# Fitting a minibinder to cystatin C

How can one small protein meet a surface that mixes oily side chains, charges and exposed backbone? Covering nonpolar groups is generally favourable, but any polar group stripped of water needs a new partner. This is the problem that cystatin C from Xyrichtys novacula poses for our 79-residue minibinder.

Target sequence: MKIVLMLLTAVFSVGSERLVGGFTEISVDDAGALKALDIAVQEHNERSNNMYISGVREVRKVEVQVVEGILYKIHVIMGNTPCRKTSALKQCTVHGDSELTRPYECTFRVWQRPWLGETQVWEKCP

Starting binder: QSPRFINILIRIEDKDESVKEILKSIESSLKEAKKGDIVKIMPYEGNFNIDEEEWKKELKKLGFKVLYVGKRGIFIKKQ

Co-folded model of the target and the binder:
Amino acid sequence: MKIVLMLLTAVFSVGSERLVGGFTEISVDDAGALKALDIAVQEHNERSNNMYISGVREVRKVEVQVVEGILYKIHVIMGNTPCRKTSALKQCTVHGDSELTRPYECTFRVWQRPWLGETQVWEKCP
Amino acid sequence: QSPRFINILIRIEDKDESVKEILKSIESSLKEAKKGDIVKIMPYEGNFNIDEEEWKKELKKLGFKVLYVGKRGIFIKKQ
């Protein structure tokens, strides 16, 4: 939204802020976004051949688009944890910045249509 | 600036473990969190009991806001 520009033009919405089909950036601690991230990360780990669990190092950006449903686009830095998928340990704690190794960028897209009970996940990772 | 993430994987040894017991077992890891940190608590396998009000109550005592509670993971933020 270019509020200053709108005051000068006295015209309608420069509709990008009205979200006429585009993505809007939202908080990384948004509950819906974190739910989507949880689903995407679980699927990422399930498909991985890595014996270690990949964890979230950083969420760089969360974008949302409301179309037929809610589409989250989540830009993250992932990394390897020292936590084995088959570990018998009681717990494994990993700080995101220093203890995640071999960091890599992923973009997760999570499309939810709750009235259909449907969630679809796509990932773009190395 | 993006918040720091702390990943906590925990094995639930007793299906009847209460939220309080689970949190006590990871207490030292939770104490490492600094204001603004997001902590993801996840089971190695299986599912958490999703009694959201119990999680909120116990985590508030420890200085955390609950952002999301799911069977596969719980996100909290250090206040």
């Amino acid at each position: 939204m270019k509020i200053v520009l709108m005051l000068l033009t006295a015209v309608f919405s420069v509709g990008s802020e009205r979200l006429v089909g585009g993505f809007t950036e939202i908080s990384v601690d948004d509950a819906g976004a974190l739910k989507a991230l949880d689903i995407a990360v679980q699927e990422h780990n399930e498909r991985s051949n890595n014996m270690y669990i990949s964890g979230v190092r950083e969420v760089r950006k969360v974008e949302v688009q409301v179309v037929e449903g809610i589409l989250y686009k989540i830009h993250v830095i992932m990394g390897n944890t020292p936590c084995r998928k088959t570990s018998a340990l009681k717990q494994c704690t990993v700080h995101g910045d220093s203890e995640l190794t071999r960091p890599y960028e992923c973009t997760f897209r999570v499309w939810q249509r709750p009235w259909l009970g449907e969630t679809q996940v796509w990932e773009k990772c190395p | 600036q993006s918040p720091r993430f702390i990943n906590i994987l925990i094995r639930i040894e007793d299906k009847d473990e209460s939220v309080k017991e689970i949190l006590k077992s990871i207490e030292s890891s939770l104490k490492e969190a600094k204001k603004g940190d997001i902590v993801k608590i996840m089971p190695y396998e299986g599912n958490f009991n999703i009694d959201e009000e119990e999680w909120k109550k116990e985590l508030k005592k420890l200085g955390f806001k609950v952002l999301y509670v799911g069977k596969r993971g719980i996100f909290i933020k250090k206040q």

All structures and binding effects here are computed rather than measured, and may be mistaken. Each candidate adds binder mutations to the reference, the best design so far, and is compared with it.

## S2K + F5L + K40R

Binder Ser2 hydrogen-bonds to target Glu58 and Val59, Phe5 covers target Val56 and Val59, and Lys40 pairs with target Asp38. How does S2K + F5L + K40R alter recognition?

Prediction: Recognition worsens greatly. Lys2 and Arg40 form salt bridges, but Leu5 loses target Val59 and a backbone bond to Gly96. A looser first strand may contribute, though no mutation is tested alone.

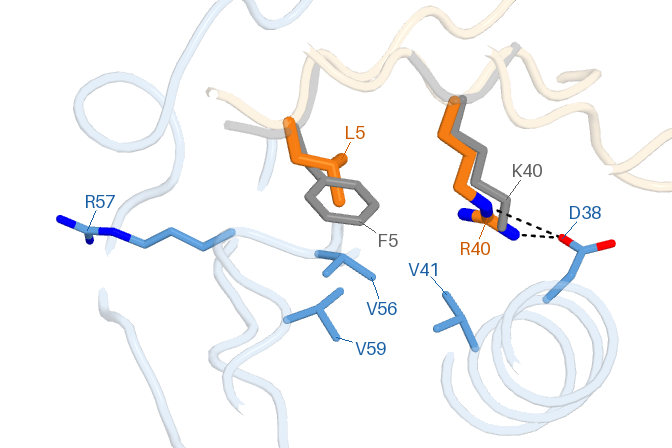
F5L + K40R, with old side chains gray, new ones orange, and target residues including Asp38, Val56 and Val59 blue. Dashes in these pictures mark polar contacts in a single prediction; only those that persist from model to model count as bonds in the text.

## Y44I

Tyr44, in a binder loop, rests against target Ile53 and Ser87. After Y44I, does the binder attach better?

Prediction: No, it attaches less well. Isoleucine keeps Ile53 but loses Ser87, so the ring's longer reach seems useful in this setting.

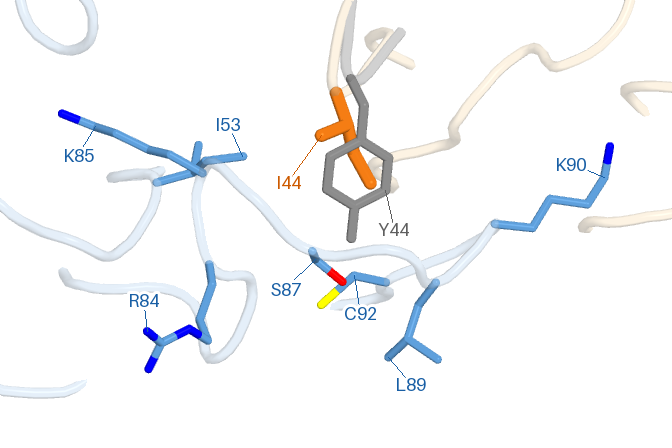
Y44I beside target Ile53 and Ser87.

## E13K

The binder's loop residue Glu13 lies against target Lys90. What is the expected effect of E13K?

Prediction: No real effect on binding, and the reference stays. Lys13 finds no lasting partner, suggesting that the original contact contributes little.

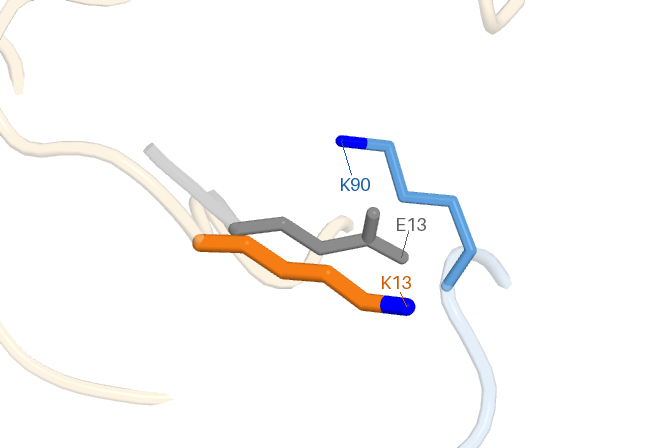
E13K beside target Lys90.

## S2K + I26L + Y44K

Binder Ser2 bonds to target Glu58 and Val59, helical Ile26 grazes target Gln91, and Tyr44 spans target Ile53 and Ser87. Should we expect S2K + I26L + Y44K to improve the binder?

Prediction: No, expect a decline. Leu26 settles against Gln91, but Lys2 trades its hydrogen bonds for a salt bridge, and Lys44 bonds to Ser87 while leaving Ile53. Uncovering that nonpolar side chain may be part of the cost.

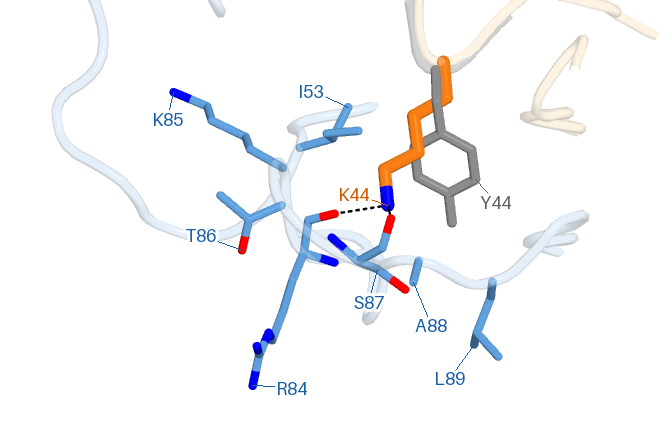
Y44K near target Ile53 and Ser87.

## E32F + G73A

Glu32, on the binder's helix, hydrogen-bonds to target His95, while strand residue Gly73 skims target Asp38. Does E32F + G73A hurt binding?

Prediction: No, it helps, and this becomes the reference. Phe32 lies against His95, and Ala73 still only skims Asp38. Ring-to-ring contact or a stiffer strand could explain the gain.

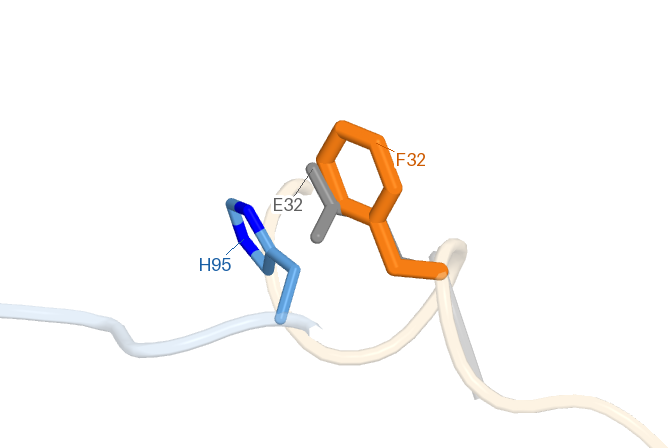
E32F beside target His95.

## F75T

Phe75, on the binder's fourth strand, leans on Leu34 and Asp38 of the target helix. How does F75T alter recognition?

Prediction: Recognition worsens sharply. Threonine hydrogen-bonds to Asp38 but abandons Leu34, and contacts elsewhere loosen. This reference apparently depends on the ring to cover the helix.

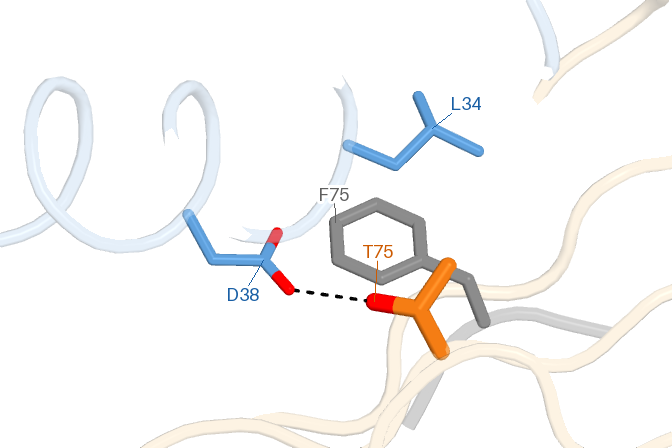
F75T beside target Leu34 and Asp38.

## L9I + S25E

Binder Leu9 touches target Ile53 and Cys83 and pairs its backbone with target Cys92; helical Ser25 grazes target Gln91. Does the binder attach better after L9I + S25E?

Prediction: No, about as before, so neither is kept. Ile9 preserves the strand's contacts, and Glu25 forms a salt bridge with target Lys90, perhaps too exposed to add much.

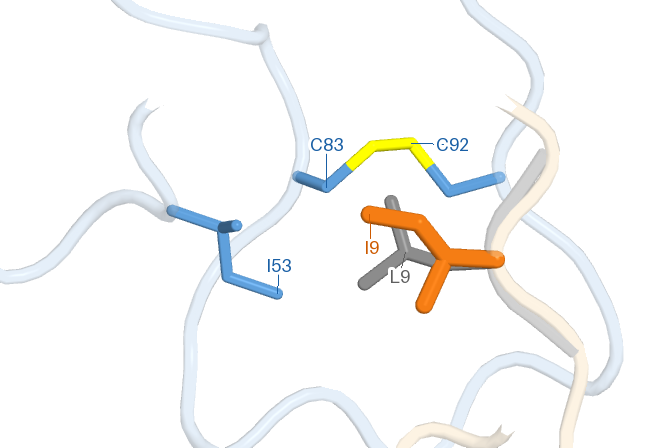
L9I among target Ile53, Cys83 and Cys92.

## L9I + P43A + Y44I

Binder Leu9 sits as before, Pro43 has no regular target partner, and Tyr44 now touches target Ile53, Ser87 and Cys92. What should L9I + P43A + Y44I do to binding?

Prediction: It should enhance binding, and all three enter the reference. Ile9 keeps its partners, Ile44 retains only Ile53, and binder Arg11 gains bonds to the backbone of target Lys85 and Leu89. Ala43 makes no lasting contact. Since Y44I alone is unfavourable earlier, removing the neighbouring proline may let this loop settle differently.

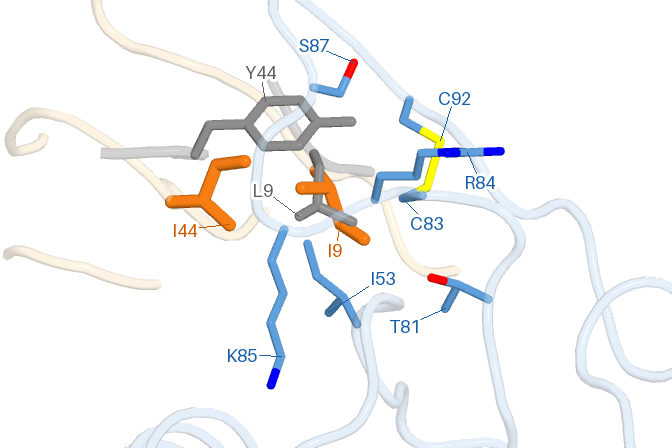
L9I + Y44I near target Ile53, Cys83 and Cys92.

## E13K + S25E + K77R

Binder Glu13 now lacks a stable partner, Ser25 grazes target Gln91, and strand residue Lys77 pairs with target Asp29. If we introduce E13K + S25E + K77R, should the binder improve?

Prediction: Yes, improvement is expected, and all three carry forward. Lys13 bonds to the backbone of target Ala88, Glu25 pairs with target Lys90, and Arg77 keeps Asp29. Relocating the acid near Lys90 may help, although the contributions cannot be separated.

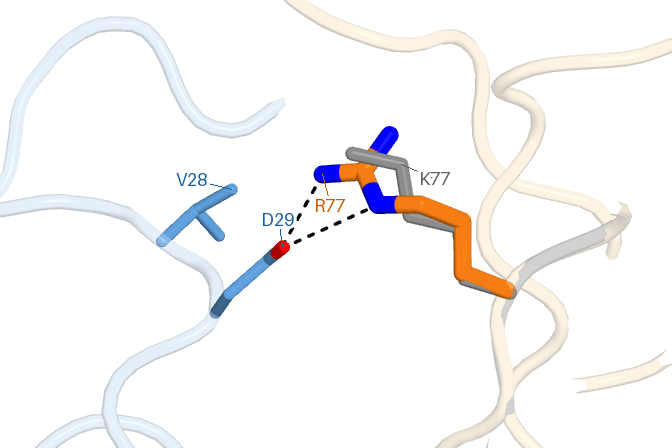
K77R beside target Val28 and Asp29.

## R11V + F32K + I44L

Binder Arg11 bonds to the target's loop backbone at Arg84, Lys85, Ser87 and Leu89. Binder Phe32 and Ile44 meet target His95 and Ile53. Does R11V + F32K + I44L hurt binding?

Prediction: Yes, it hurts. Lys32 and Leu44 keep those partners, but Val11 retains only a backbone pairing with target Lys90. A short side chain unable to bond along the loop is a likely cause.

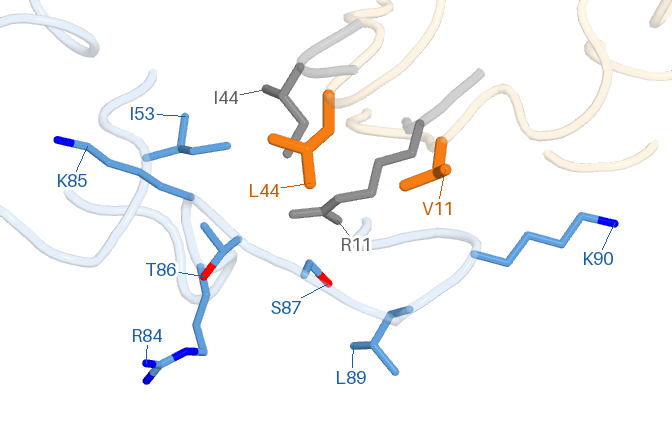
R11V + I44L near target Ile53, Arg84, Ser87 and Lys90.

## F32L + Y68D

Binder Phe32 touches target His95, and Tyr68, on the third strand, covers target Leu34 and Lys35. How does F32L + Y68D alter recognition?

Prediction: Recognition becomes far worse. Leu32 keeps His95, while Asp68 forms a salt bridge with Lys35 but leaves Leu34. The charge pair probably cannot replace nonpolar cover, especially near the target's acidic Asp38.

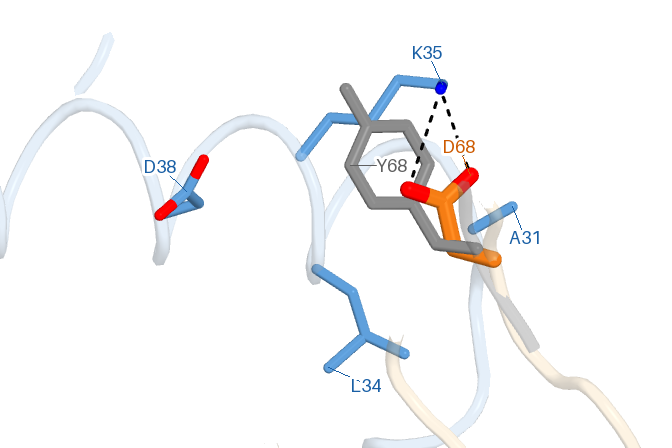
Y68D beside target Leu34, Lys35 and Asp38.

## E17K + R72G + F75Y

In the binder's loops, Glu17 pairs with target Lys90 and Arg72 touches target Gln42; binder Phe75 covers target Leu34 and Leu37. After E17K + R72G + F75Y, is attachment better?

Prediction: No, the binder attaches less well. Lys17 and Gly72 lose their partners, while Tyr75 leaves Leu37 and hydrogen-bonds to target Asp38. Any of these losses could matter.

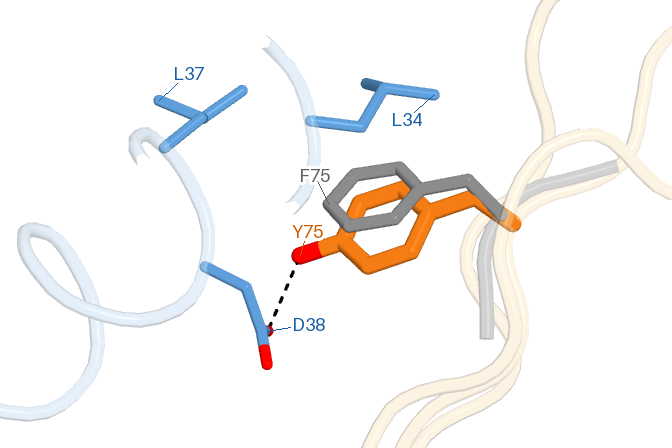
F75Y beside target Leu34, Leu37 and Asp38.

## R4I + M42L

The binder's loop residue Arg4 only brushes target His95, as strand residue Met42 does target Val41, Asn45, Ile53 and Ser54. What effect should R4I + M42L have?

Prediction: It should diminish binding. Ile4 and Leu42 merely skim target Asp97 and Ile53, respectively. Such faint contacts do not explain the decline.

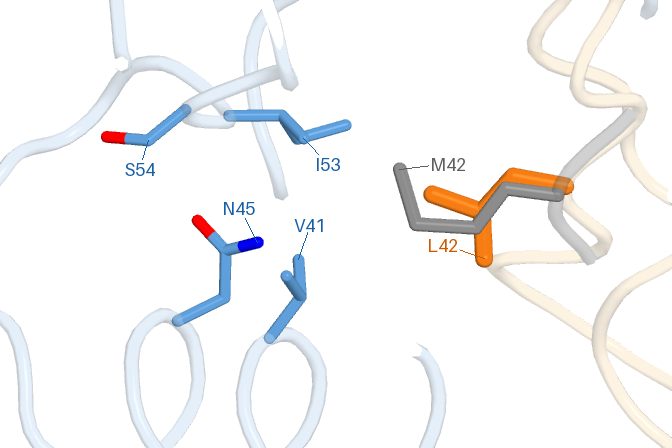
M42L near target Val41, Asn45, Ile53 and Ser54.

## K40W

Lys40, on the binder's second strand, now only grazes target Val41 and Val56. Should we expect K40W to improve the binder?

Prediction: Yes, improvement is expected, and Trp40 joins the reference. It contacts target Leu37, Asp38, Val41 and Val56. The broad ring probably fills a largely nonpolar space between the target's helix and strand.

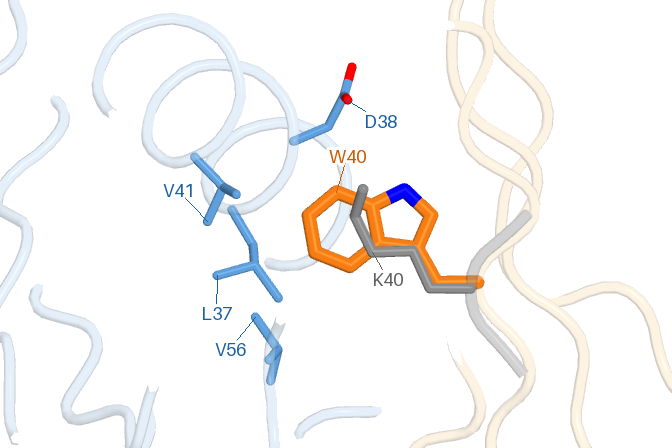
K40W among target Leu37, Asp38, Val41 and Val56.

## N7H + R11Y

Asn7, on the binder's first strand, touches target Gly55 and bonds to the backbone of target Val56 and Val94; binder Arg11 holds the target loop. Does N7H + R11Y hurt binding?

Prediction: No, binding is essentially unchanged, and the reference stays. His7 preserves the bonds. Tyr11 keeps those to target Arg84 and Lys90 and lies along the loop, perhaps replacing lost hydrogen bonds with surface contact.

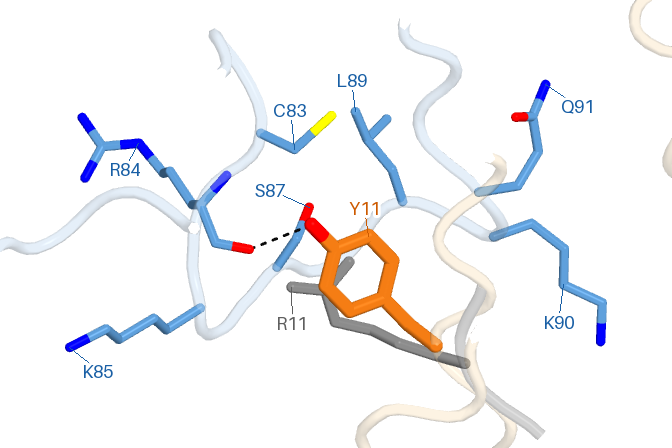
R11Y beside target Arg84, Ser87, Lys90 and Gln91.

## F32V + Y68R + F75A

Binder Phe32 meets target His95. Binder Tyr68 covers Ala31, Leu34 and Lys35 of the target helix, and Phe75 its Leu34, Leu37 and Asp38. How does F32V + Y68R + F75A alter recognition?

Prediction: Recognition is about the same, so the reference stands. Val32 keeps His95, Ala75 retains only Leu34, and Arg68 touches Leu34 and Lys35 while pairing with Asp38. Binder Arg68 and Trp40, both absent from the F75T candidate, may compensate for the missing ring.

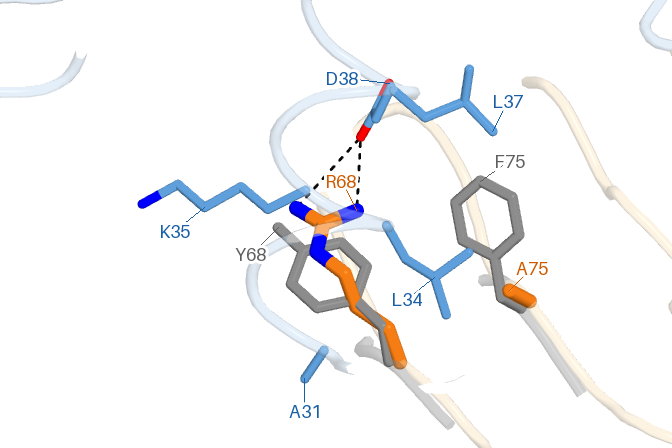
Y68R + F75A beside target Leu34, Lys35, Leu37 and Asp38.

## I44L

Binder Ile44 rests on target Ile53. Does the binder attach better after I44L?

Prediction: No, about as before, and Ile44 stays. Leucine keeps Ile53 and also reaches target Lys85, suggesting that either branched shape serves here.

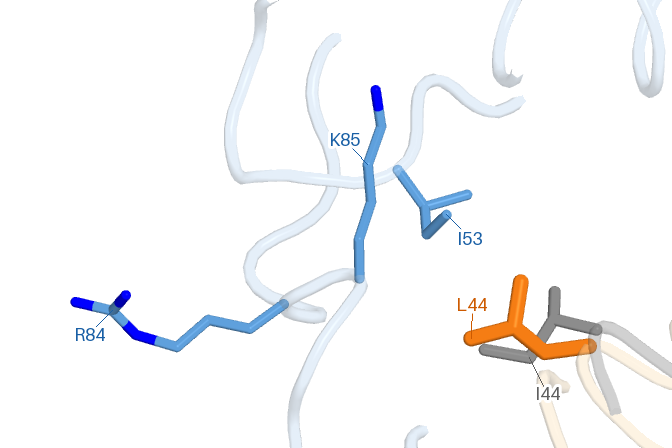
I44L near target Ile53 and Lys85.

## Y68Q + A73V + R77Y

Binder Tyr68 covers target Ala31, Leu34 and Lys35, Ala73 touches target Asp38, and Arg77 pairs with target Asp29. What is the expected effect of Y68Q + A73V + R77Y?

Prediction: Binding is greatly diminished. Val73 keeps Asp38, but Gln68 hardly reaches the helix and Tyr77 has no lasting partner. Losing helix cover and a salt bridge together is the likely cost.

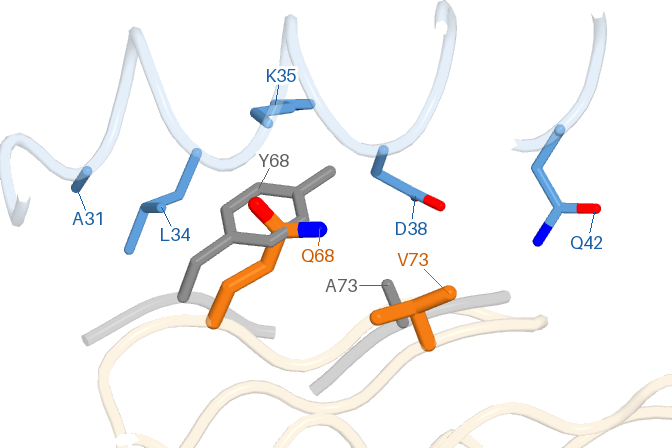
Y68Q + A73V beside target Ala31, Leu34, Lys35 and Asp38.

## What this target wants

The best design is the K40W candidate, predicted to bind far better than the start. It carries L9I + E13K + S25E + E32F + K40W + P43A + Y44I + G73A + K77R.

Final binder: QSPRFINIIIRIKDKDESVKEILKEIESSLKFAKKGDIVWIMAIEGNFNIDEEEWKKELKKLGFKVLYVGKRAIFIRKQ

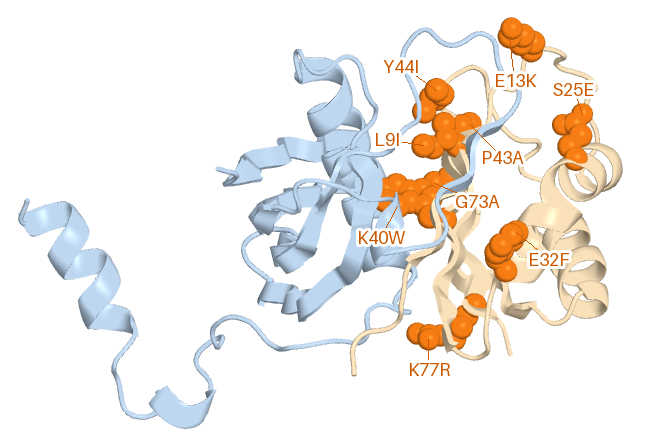
The final complex, with the target pale blue, the binder pale orange and mutated side chains as orange spheres.

The predictions favour a binder whose first strand pairs its backbone with target Cys92 and Val94, with Phe5 covering target Val56 and Val59 and nonpolar side chains at 9 and 44 against target Ile53. Facing the target helix, they favour broad side chains: Trp40, the clearest individual gain, alongside Tyr68 and Phe75, although Arg68 with Ala75 is tolerated in a design containing Trp40.

Binder position 11 appears to need reach along the target loop, from arginine or tyrosine. The favoured designs also place acids at 17 and 25 near target Lys90, a positive charge at 77 beside target Asp29, and a nonpolar group at 32 against target His95, though this evidence comes from combined mutations.

The predictions discourage threonine at 75 and combinations that put aspartate or glutamine at 68, valine at 11 or lysine at 2. In these models, a new salt bridge or hydrogen bond seldom repays uncovering the target's nonpolar surface.